# Fitting a nanobody to a mixed surface on NusG

The bacterial transcription factor NusG posed a problem of mixed chemistry. The site combined acidic helices, hydrophobic patches and a glycine-containing strand with accessible backbone, so a binder had to accommodate charge, shape and hydrogen bonding together.

Target sequence: MALKWYIVQVYSGFESKVKAALDDRIASSMHPEKFGGVVVPTEEIVELVKGKRKTSSRKFYPGYILVRMELDDETWHVINDTAKVSGFLGGREKPAPLSDEEAESILQRMEAGKLKPQPKYFFEYGDEIRVIAGPFKNFNGTVEDVNPEKGKIKVLVSIFGRSTPVELEFVQVTKL

Starting nanobody: EVQLVESGGGLVQAGGSLRLSCVASGISIEGHYMAWYRQPPGNERDWVATIGPKGTRYADSVKGRFTVSRDNAKNTLYLQMNSLEPEDTATYYCWDSLRNIWGQGTLVTVSS

Here is the predicted structure of the unmutated complex.
């Protein structure tokens, strides 16, 4: 007997509340053995807030949760009748299950994020940015080098037509 | 690597009690869906009990006699089996429903 993974669309921002509600409904359902878990896909991220490192969670599929279940009319209603659930991806007639390989990839990404939290900011060589803090505020520039482990970025800032290399922190820039 | 290892099976007289253990490694079981299944000789694997974030549920055939619990500090799932009957004879399996990982099972034999 194999349960399958299904993608369930929920109101964005309600993923954790829907998970809690589904866990309650599953606990009181006629056939709890037909459910294997409710997962909100998240990863840990690191950001600098006032110069201090903070770890938080980011949902990498906002508005979606994963449910491991045997799908039939009864279990469909347990999921679909829960507040703030929009429905199964692919609709009622042909819900599109994830393959075990696809689901495993997502679970591994969640586990990897817990061990090596990803930076909140993602910059690459050549990205165009604007400086939003510091003495070069409101100037535009192009990313020349990125040090994600230290949260530092080297940017060629254009000042009166001259390119000036400046080292900034991720929090001081935004992508255009 | 996620592994589940069951233990505690054996031969017991009808009316007796037995406690099965399932030690998990490579995954924390706190708050997760975990289950016990059993496979009677020559039969298909049957659901016994589920423990999830919001409580436990039992098959009708074991309700009131079996109790599932977990010890998060030892990362171990338990099945306490009381008032055992010959019909409870089976290989008992621990299941991590999230990763679809089964233990190798522990044999319980209940004699008349």
């Amino acid at each position: 007997m194999a349960l399958k993974w299904y993608i369930v669309q929920v109101y964005s921002g309600f993923e954790s509340k829907v998970k809690a509600a589904l866990d309650d409904r599953i606990a009181s359902s006629m056939h709890p053995e037909k459910f294997g878990g409710v997962v909100v896909p998240t990863e840990e991220i690191v950001e600098l807030v006032k110069g201090k490192r903070k770890t938080s969670s980011r949902k990498f599929y906002p508005g979606y949760i994963l449910v491991r279940m045997e799908l039939d009319d009864e279990t469909w209603h347990v999921i679909n009748d829960t507040a703030k659930v929009s429905g199964f991806l692919g609709g009622r007639e042909k819900p599109a299950p994830l393959s075990d390989e696809e689901a495993e990839s997502i679970l591994q990404r969640m586990e990897a994020g817990k061990l090596k939290p990803q930076p909140k900011y993602f910059f690459e060589y050549g990205d165009e940015i604007r400086v939003i803090a510091g003495p070069f505020k409101n100037f535009n520039g192009t990313v020349e080098d990125v040090n994600p482990e230290k949260g530092k970025i080297k940017v060629l800032v254009s000042i009166f037509g001259r390119s000036t290399p400046v080292e900034l922190e991720f929090v001081q820039v935004t992508k255009l | 690597e996620v592994q589940l290892v069951e233990s505690g099976g054996g031969l017991v007289q009808a009316g007796g009690s037995l406690r099965l253990s399932c030690v998990a490694s490579g995954i924390s079981i706190e708050g997760h869906y975990m289950a016990w299944y059993r496979q009677p000789p020559g039969n298909e694997r049957d659901w016994v009990a589920t423990i999830g974030p919001k409580g436990t549920r039992y098959a009708d055939s074991v309700k009131g006699r079996f109790t599932v619990s977990r010890d998060n500090a030892k990362n171990t799932l338990y099945l306490q089996m009381n008032s055992l009957e010959p019909e409870d004879t089976a290989t008992y399996y621990c299941w991590d429903s999230l990763r679809n990982i089964w233990g190798q099972g522990t044999l319980v034999t209940v004699s008349s």

All structures and outcomes here were computed, and binding was never measured. Residues are numbered sequentially along each chain, not by an antibody convention.

Initially, the binder's CDR1 Tyr33 lay against target Asp23, Ile26, Gly36 and Gly37. CDR2 met the helix bearing Asp23, while CDR3 reached the target's Trp5, Arg68, Glu104 and Leu107. Each round made replacements in the best design so far, called the baseline.

## Round 1: Arg57→Lys, Ser97→Gly, Asn100→Asp

With these replacements, the target was predicted to be engaged better than by the baseline. In CDR3, Asp100 formed a salt bridge with target Arg68, which Asn100 had only grazed. In CDR2, Lys57 kept the hydrogen bond to the target's Ser29 backbone but lost that to Ala27. Gly97 gave up serine's bonds to target Gly36 and Arg68. The new charge pair may have helped, though it was not tested alone. All three replacements were carried forward.

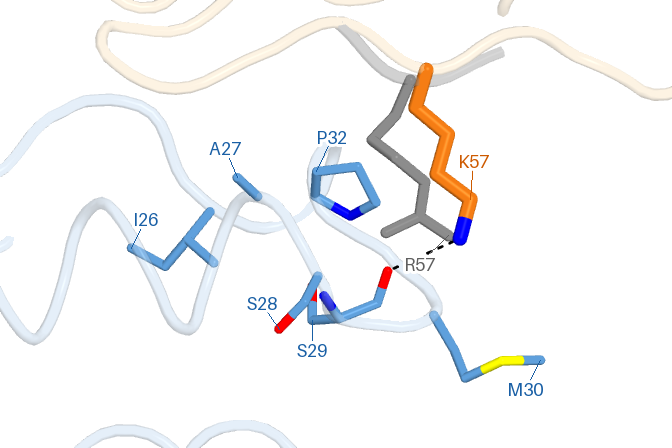
Arg57→Lys near target Ala27, Ser29 and Pro32, with the old side chain gray, the new one orange and target residues blue. Dashes in these pictures mark polar contacts in a single prediction; only those that persist from model to model count as bonds in the text.

## Round 2: Tyr33→Arg, Lys57→Ser, Leu98→Ile

I read this trio as a predicted loss for binding. Arg33 bonded to the target backbone at Pro32 and Phe35 but abandoned Asp23. Ser57 made no lasting contact, probably being too short. In CDR3, Ile98 retained leucine's packing on target Trp5 and Leu107 but lost its backbone bond to Gly36. The baseline stayed.

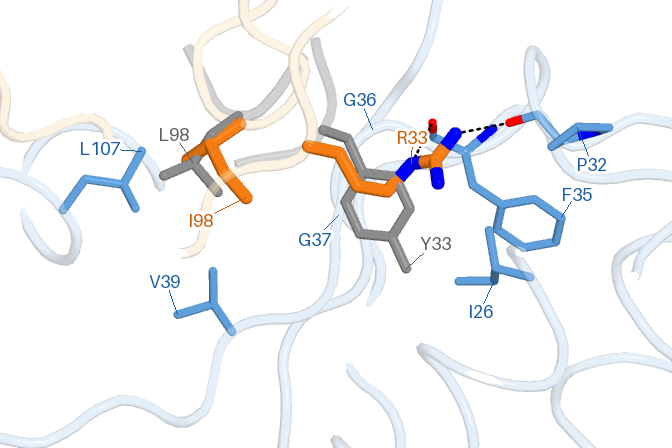
Tyr33→Arg and Leu98→Ile among target Ile26, Phe35, Gly36 and Leu107.

## Round 3: Tyr33→Phe, Thr50→His, Gly97→Asn

Together, these replacements gave what was likely a far poorer binder than the baseline, according to the prediction. Phe33 still packed on the target but lacked the hydroxyl for bonding to Asp23. His50 in CDR2 and Asn97 replaced glancing contacts with bonds to the target's Pro32 and Phe35 backbone, while binder Leu98 left target Leu107. The added bonds evidently did not compensate, and the variant was dropped.

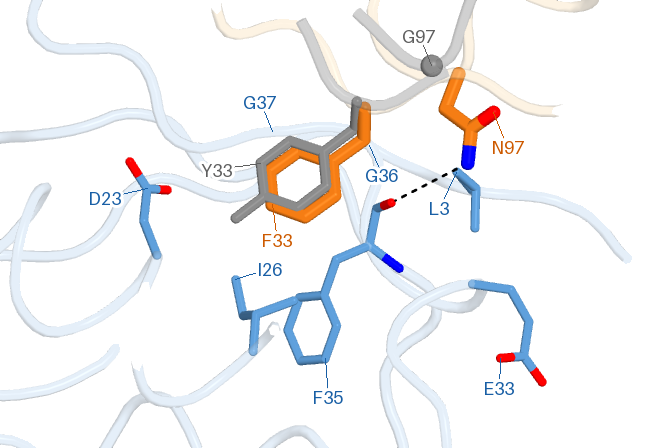
Tyr33→Phe and Gly97→Asn near target Asp23, Ile26, Phe35 and Gly36.

## Round 4: Tyr33→His, Lys54→Glu, Gly55→Val

This change made the modelled hold on the target far looser. No reliable binding arrangement emerged, so the new contacts could not be read. In CDR2, Lys54 had paired with target Asp24, where glutamate might be repelled. Losing Tyr33 or adding bulk near target Ala27 with Val55 could also have mattered. None was kept.

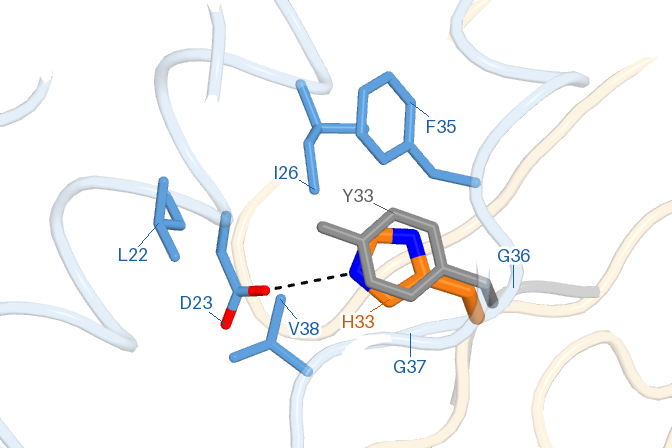
Tyr33→His beside target Asp23, Ile26, Gly36 and Gly37.

## Round 5: Trp95→Thr

The Trp95→Thr variant's affinity was estimated to be close to the baseline's. The CDR3 tryptophan had rested on target Met1 and Leu3, whereas threonine made no steady contact. Binder Leu98 picked up target Gly37 and Val39, perhaps compensating. The large ring seemed dispensable, but the baseline retained it.

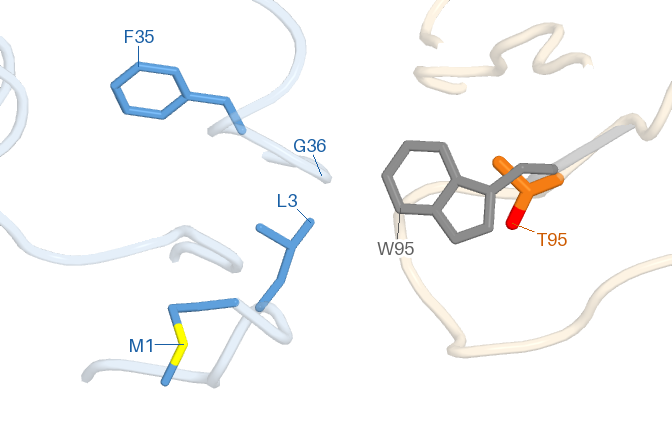
Trp95→Thr near target Met1 and Leu3.

## Round 6: Tyr33→Phe, Leu98→Ala, Asp100→Thr

Predicted affinity for this variant fell sharply. Phe33 again lacked the bond to target Asp23. Ala98 kept its backbone bonds and touched target Trp5 but no longer reached Leu107, and Thr100 exchanged the salt bridge with target Arg68 for a hydrogen bond. Any of these losses could have contributed, and the variant was set aside.

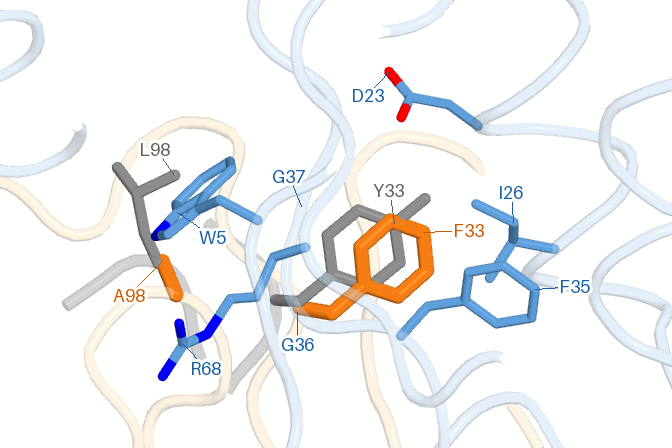
Tyr33→Phe and Leu98→Ala with target Trp5, Asp23, Gly36 and Arg68.

## Round 7: Pro53→Asn, Lys54→Leu, Gly97→Asp

With these replacements, the target was expected to be engaged far worse than by the baseline. The complex could not be modelled with confidence. Binder Pro53 and Lys54 had packed on target Asp23, and leucine might suit that acidic surface poorly, although Asn53 or Asp97 could equally have been responsible. The baseline was unchanged.

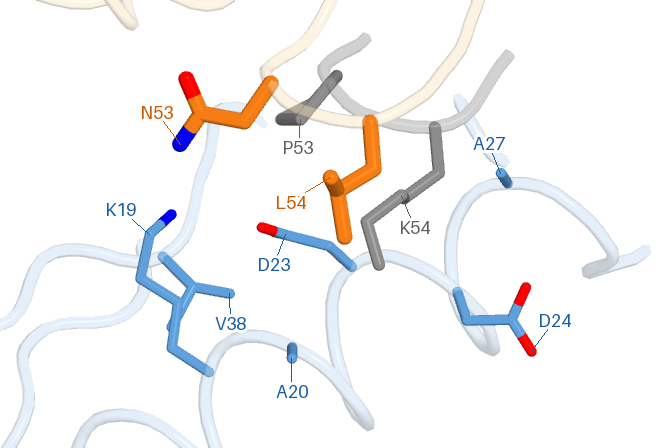
Lys54→Leu and Pro53→Asn facing target Asp23, Asp24 and Ala27.

## Round 8: Tyr33→Asp

As I see it, Tyr33→Asp was a large predicted loss for binding. This replacement alone left no dependable placement on the target. Aspartate removed the ring that had covered target Ile26, Gly36 and Gly37, and presumably brought a negative charge near Asp23. Tyrosine stayed.

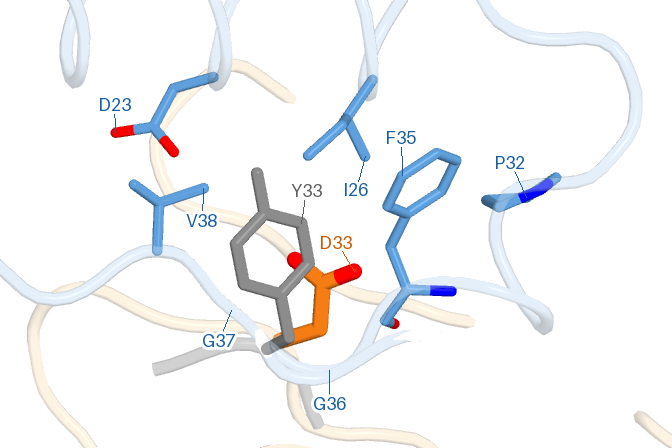
Tyr33→Asp near target Asp23, Ile26 and Gly36.

## Round 9: Tyr33→Ile

Tyr33→Ile yielded a binder computed to be poorer than the baseline. Isoleucine packed on target Ile26 and Phe35 through Gly37, but lost all contact with Asp23. The drop was smaller than with aspartate, suggesting that hydrophobic packing supplied part of tyrosine's value and its reach to Asp23 another part. Isoleucine was not adopted.

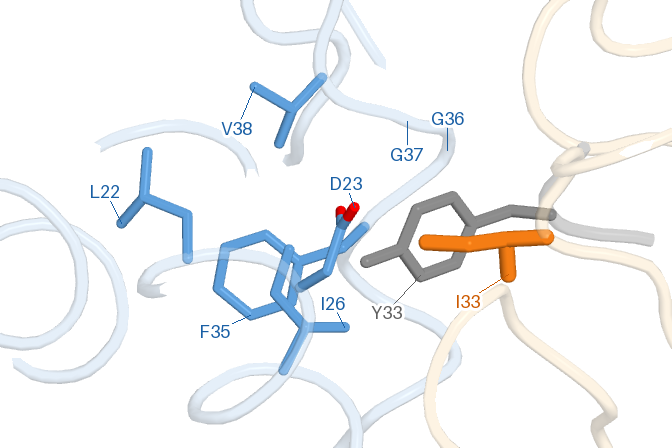
Tyr33→Ile against target Ile26, Phe35 and Gly37, with Asp23 nearby.

## Round 10: Trp95→Met, Arg99→Tyr

The effect of this pair was a looser predicted hold. Met95 lost the contacts with target Met1 and Leu3. In CDR3, Tyr99 still packed on target Leu107 but traded the Glu104 salt bridge for a hydrogen bond to Glu111. Since removing Trp95 had been tolerated earlier, the lost charge was the likelier cause. Neither was retained.

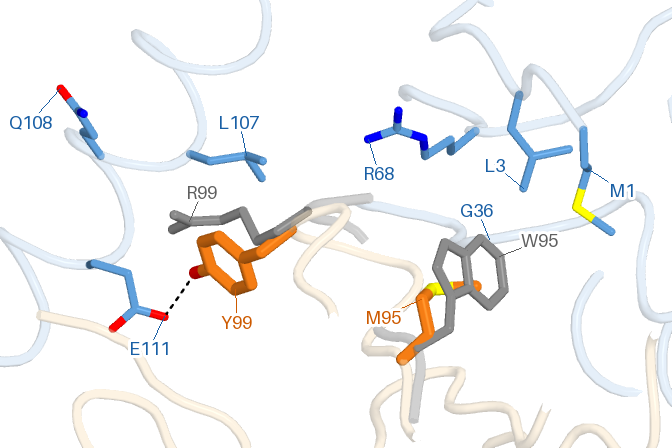
Arg99→Tyr and Trp95→Met near target Leu3, Leu107 and Glu111.

## Round 11: Glu30→Ser, Lys54→Gly

This variant's affinity was estimated to exceed the baseline's. Binder position 30, in CDR1, had no steady contact before or after, and Gly54 surrendered the salt bridge with target Asp24. Elsewhere, binder Arg99 gained a salt bridge with target Glu111 and Tyr33 reached target Val38. Glycine may have let the loop settle, or removing Glu30 may have eased repulsion, but the contacts did not decide this. Both entered the baseline.

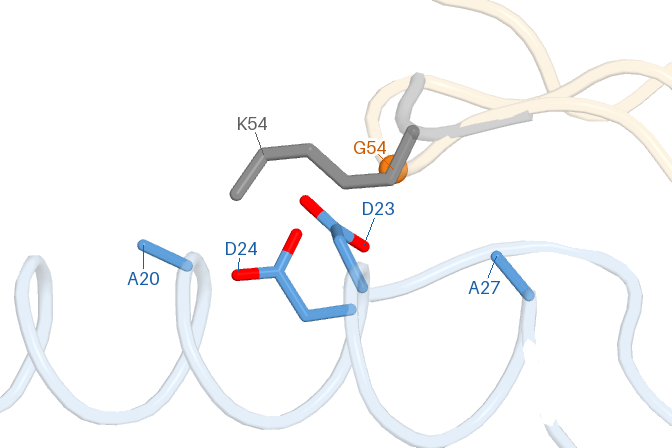
Lys54→Gly opposite target Asp23, Asp24 and Ala27.

## Round 12: Thr50→Asn, Gly54→Ser

Predicted affinity stayed about the same with this pair. Asn50 extended threonine's packing on target Pro32 to Glu33, and Ser54 hydrogen-bonded to target Asp24, which glycine had merely brushed. Lost packing by binder Tyr33 and Trp47 may have offset those gains. The baseline stood.

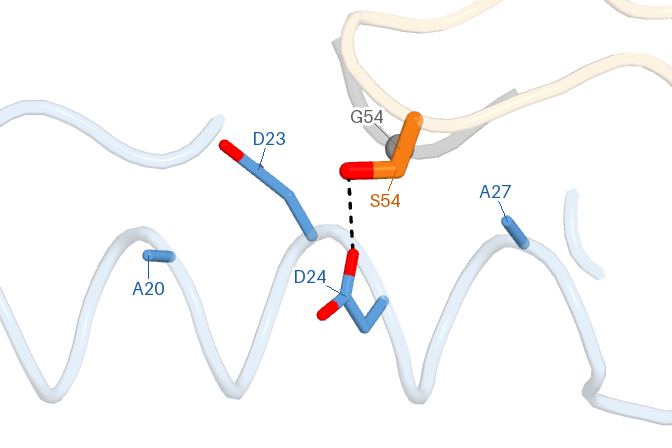
Gly54→Ser beside target Asp23 and Asp24.

## Round 13: Gly54→Leu, Leu98→Met, Arg99→Gln

With these in place, the target was predicted to be engaged far less well than by the baseline. No trustworthy complex was obtained. Gln99 lacked arginine's charge for target Glu104 and Glu111, Met98 altered the side chain on target Trp5, and Leu54 put hydrophobic bulk where glycine had faced aspartates. Their effects could not be separated, and all were discarded.

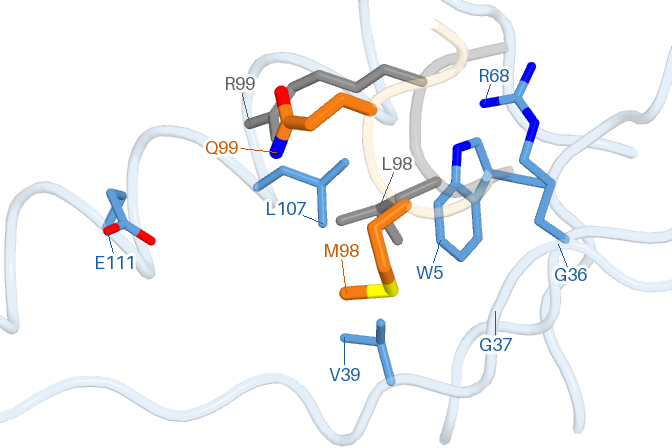
Leu98→Met and Arg99→Gln near target Trp5, Leu107 and Glu111.

## Round 14: Lys57→Ile, Arg99→Glu

To my eye, this pair was a major predicted loss for binding. Ile57 packed on target Ala27 and Pro32 but could not replace lysine's bond to the Ser29 backbone. Glu99 lost the contacts with target Glu104, Leu107 and Glu111, plausibly through charge repulsion. Binder Asp100's renewed salt bridge with target Arg68 did not rescue the variant, which was dropped.

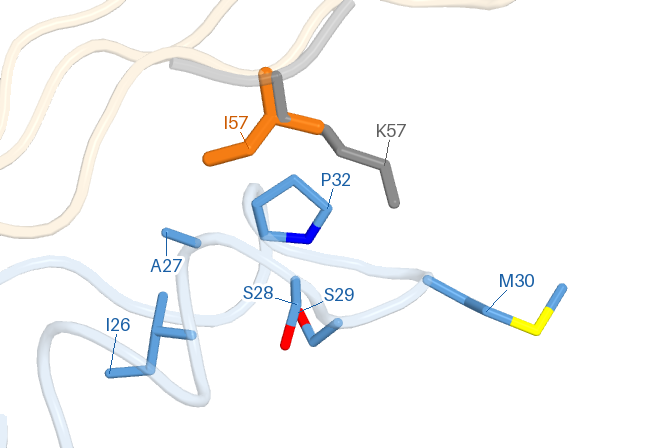
Lys57→Ile near target Ala27, Ser29 and Pro32.

## Round 15: His32→Arg

His32→Arg left the binder roughly on par with the baseline in the prediction. Neither side chain at this CDR1 position touched the target consistently, so the added charge apparently found no partner. Histidine remained.

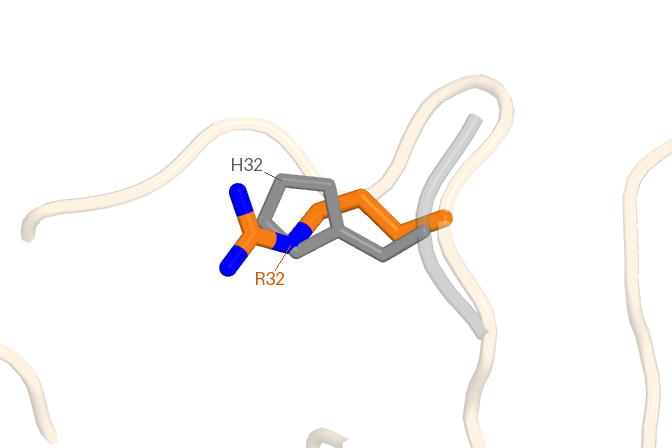
His32→Arg, with no target residue close enough to be drawn.

## Round 16: Gly52→Thr

This change tightened the computed hold on the target. Glycine had made no steady contact, whereas Thr52 hydrogen-bonded to the target's Asp23 backbone and packed on Ala27. Its hydroxyl and methyl probably suited this polar and nonpolar patch of helix. Tested alone, the replacement could take the credit, and it was kept.

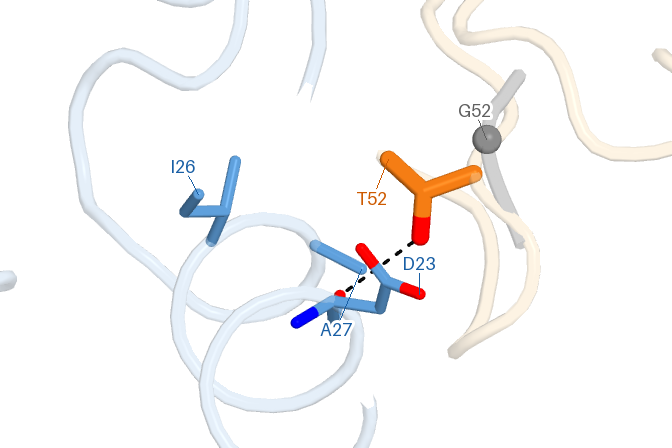
Gly52→Thr against target Asp23, Ile26 and Ala27.

## What NusG asked of a binder

The best design combined Glu30→Ser, Gly52→Thr, Lys54→Gly, Arg57→Lys, Ser97→Gly and Asn100→Asp. It was predicted to bind far better than the starting nanobody, with a confidently modelled interface.

Final nanobody: EVQLVESGGGLVQAGGSLRLSCVASGISISGHYMAWYRQPPGNERDWVATITPGGTKYADSVKGRFTVSRDNAKNTLYLQMNSLEPEDTATYYCWDGLRDIWGQGTLVTVSS

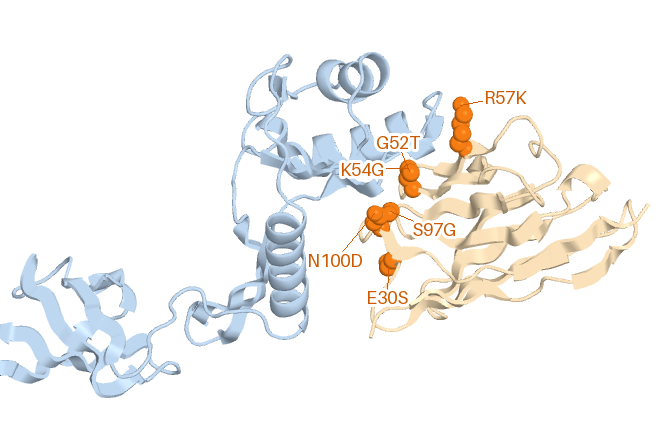
The final complex, with the target pale blue, the binder pale orange and side chains differing from the start as orange spheres.

The predictions most clearly favored binder Tyr33, whose ring covered the target's Ile26 and glycine strand while its hydroxyl bonded to Asp23, and Thr52, which fitted the adjoining helix.

Evidence from combined replacements favored a long hydrogen-bond donor at binder position 57 for the target's Ser29 backbone, Leu98 for target Trp5 and Leu107, and a positive Arg99 for target Glu104. Binder Asp100 suited target Arg68, although their salt bridge came and went. Glycine or serine served at binder position 54 without any salt bridge, and positions 32 and 95 tolerated the single replacements tried.

The predictions argued against replacing Tyr33, especially with an acid. Less decisively, they disfavored removing Arg99's charge, placing leucine or glutamate at binder position 54, and putting asparagine or aspartate at 97.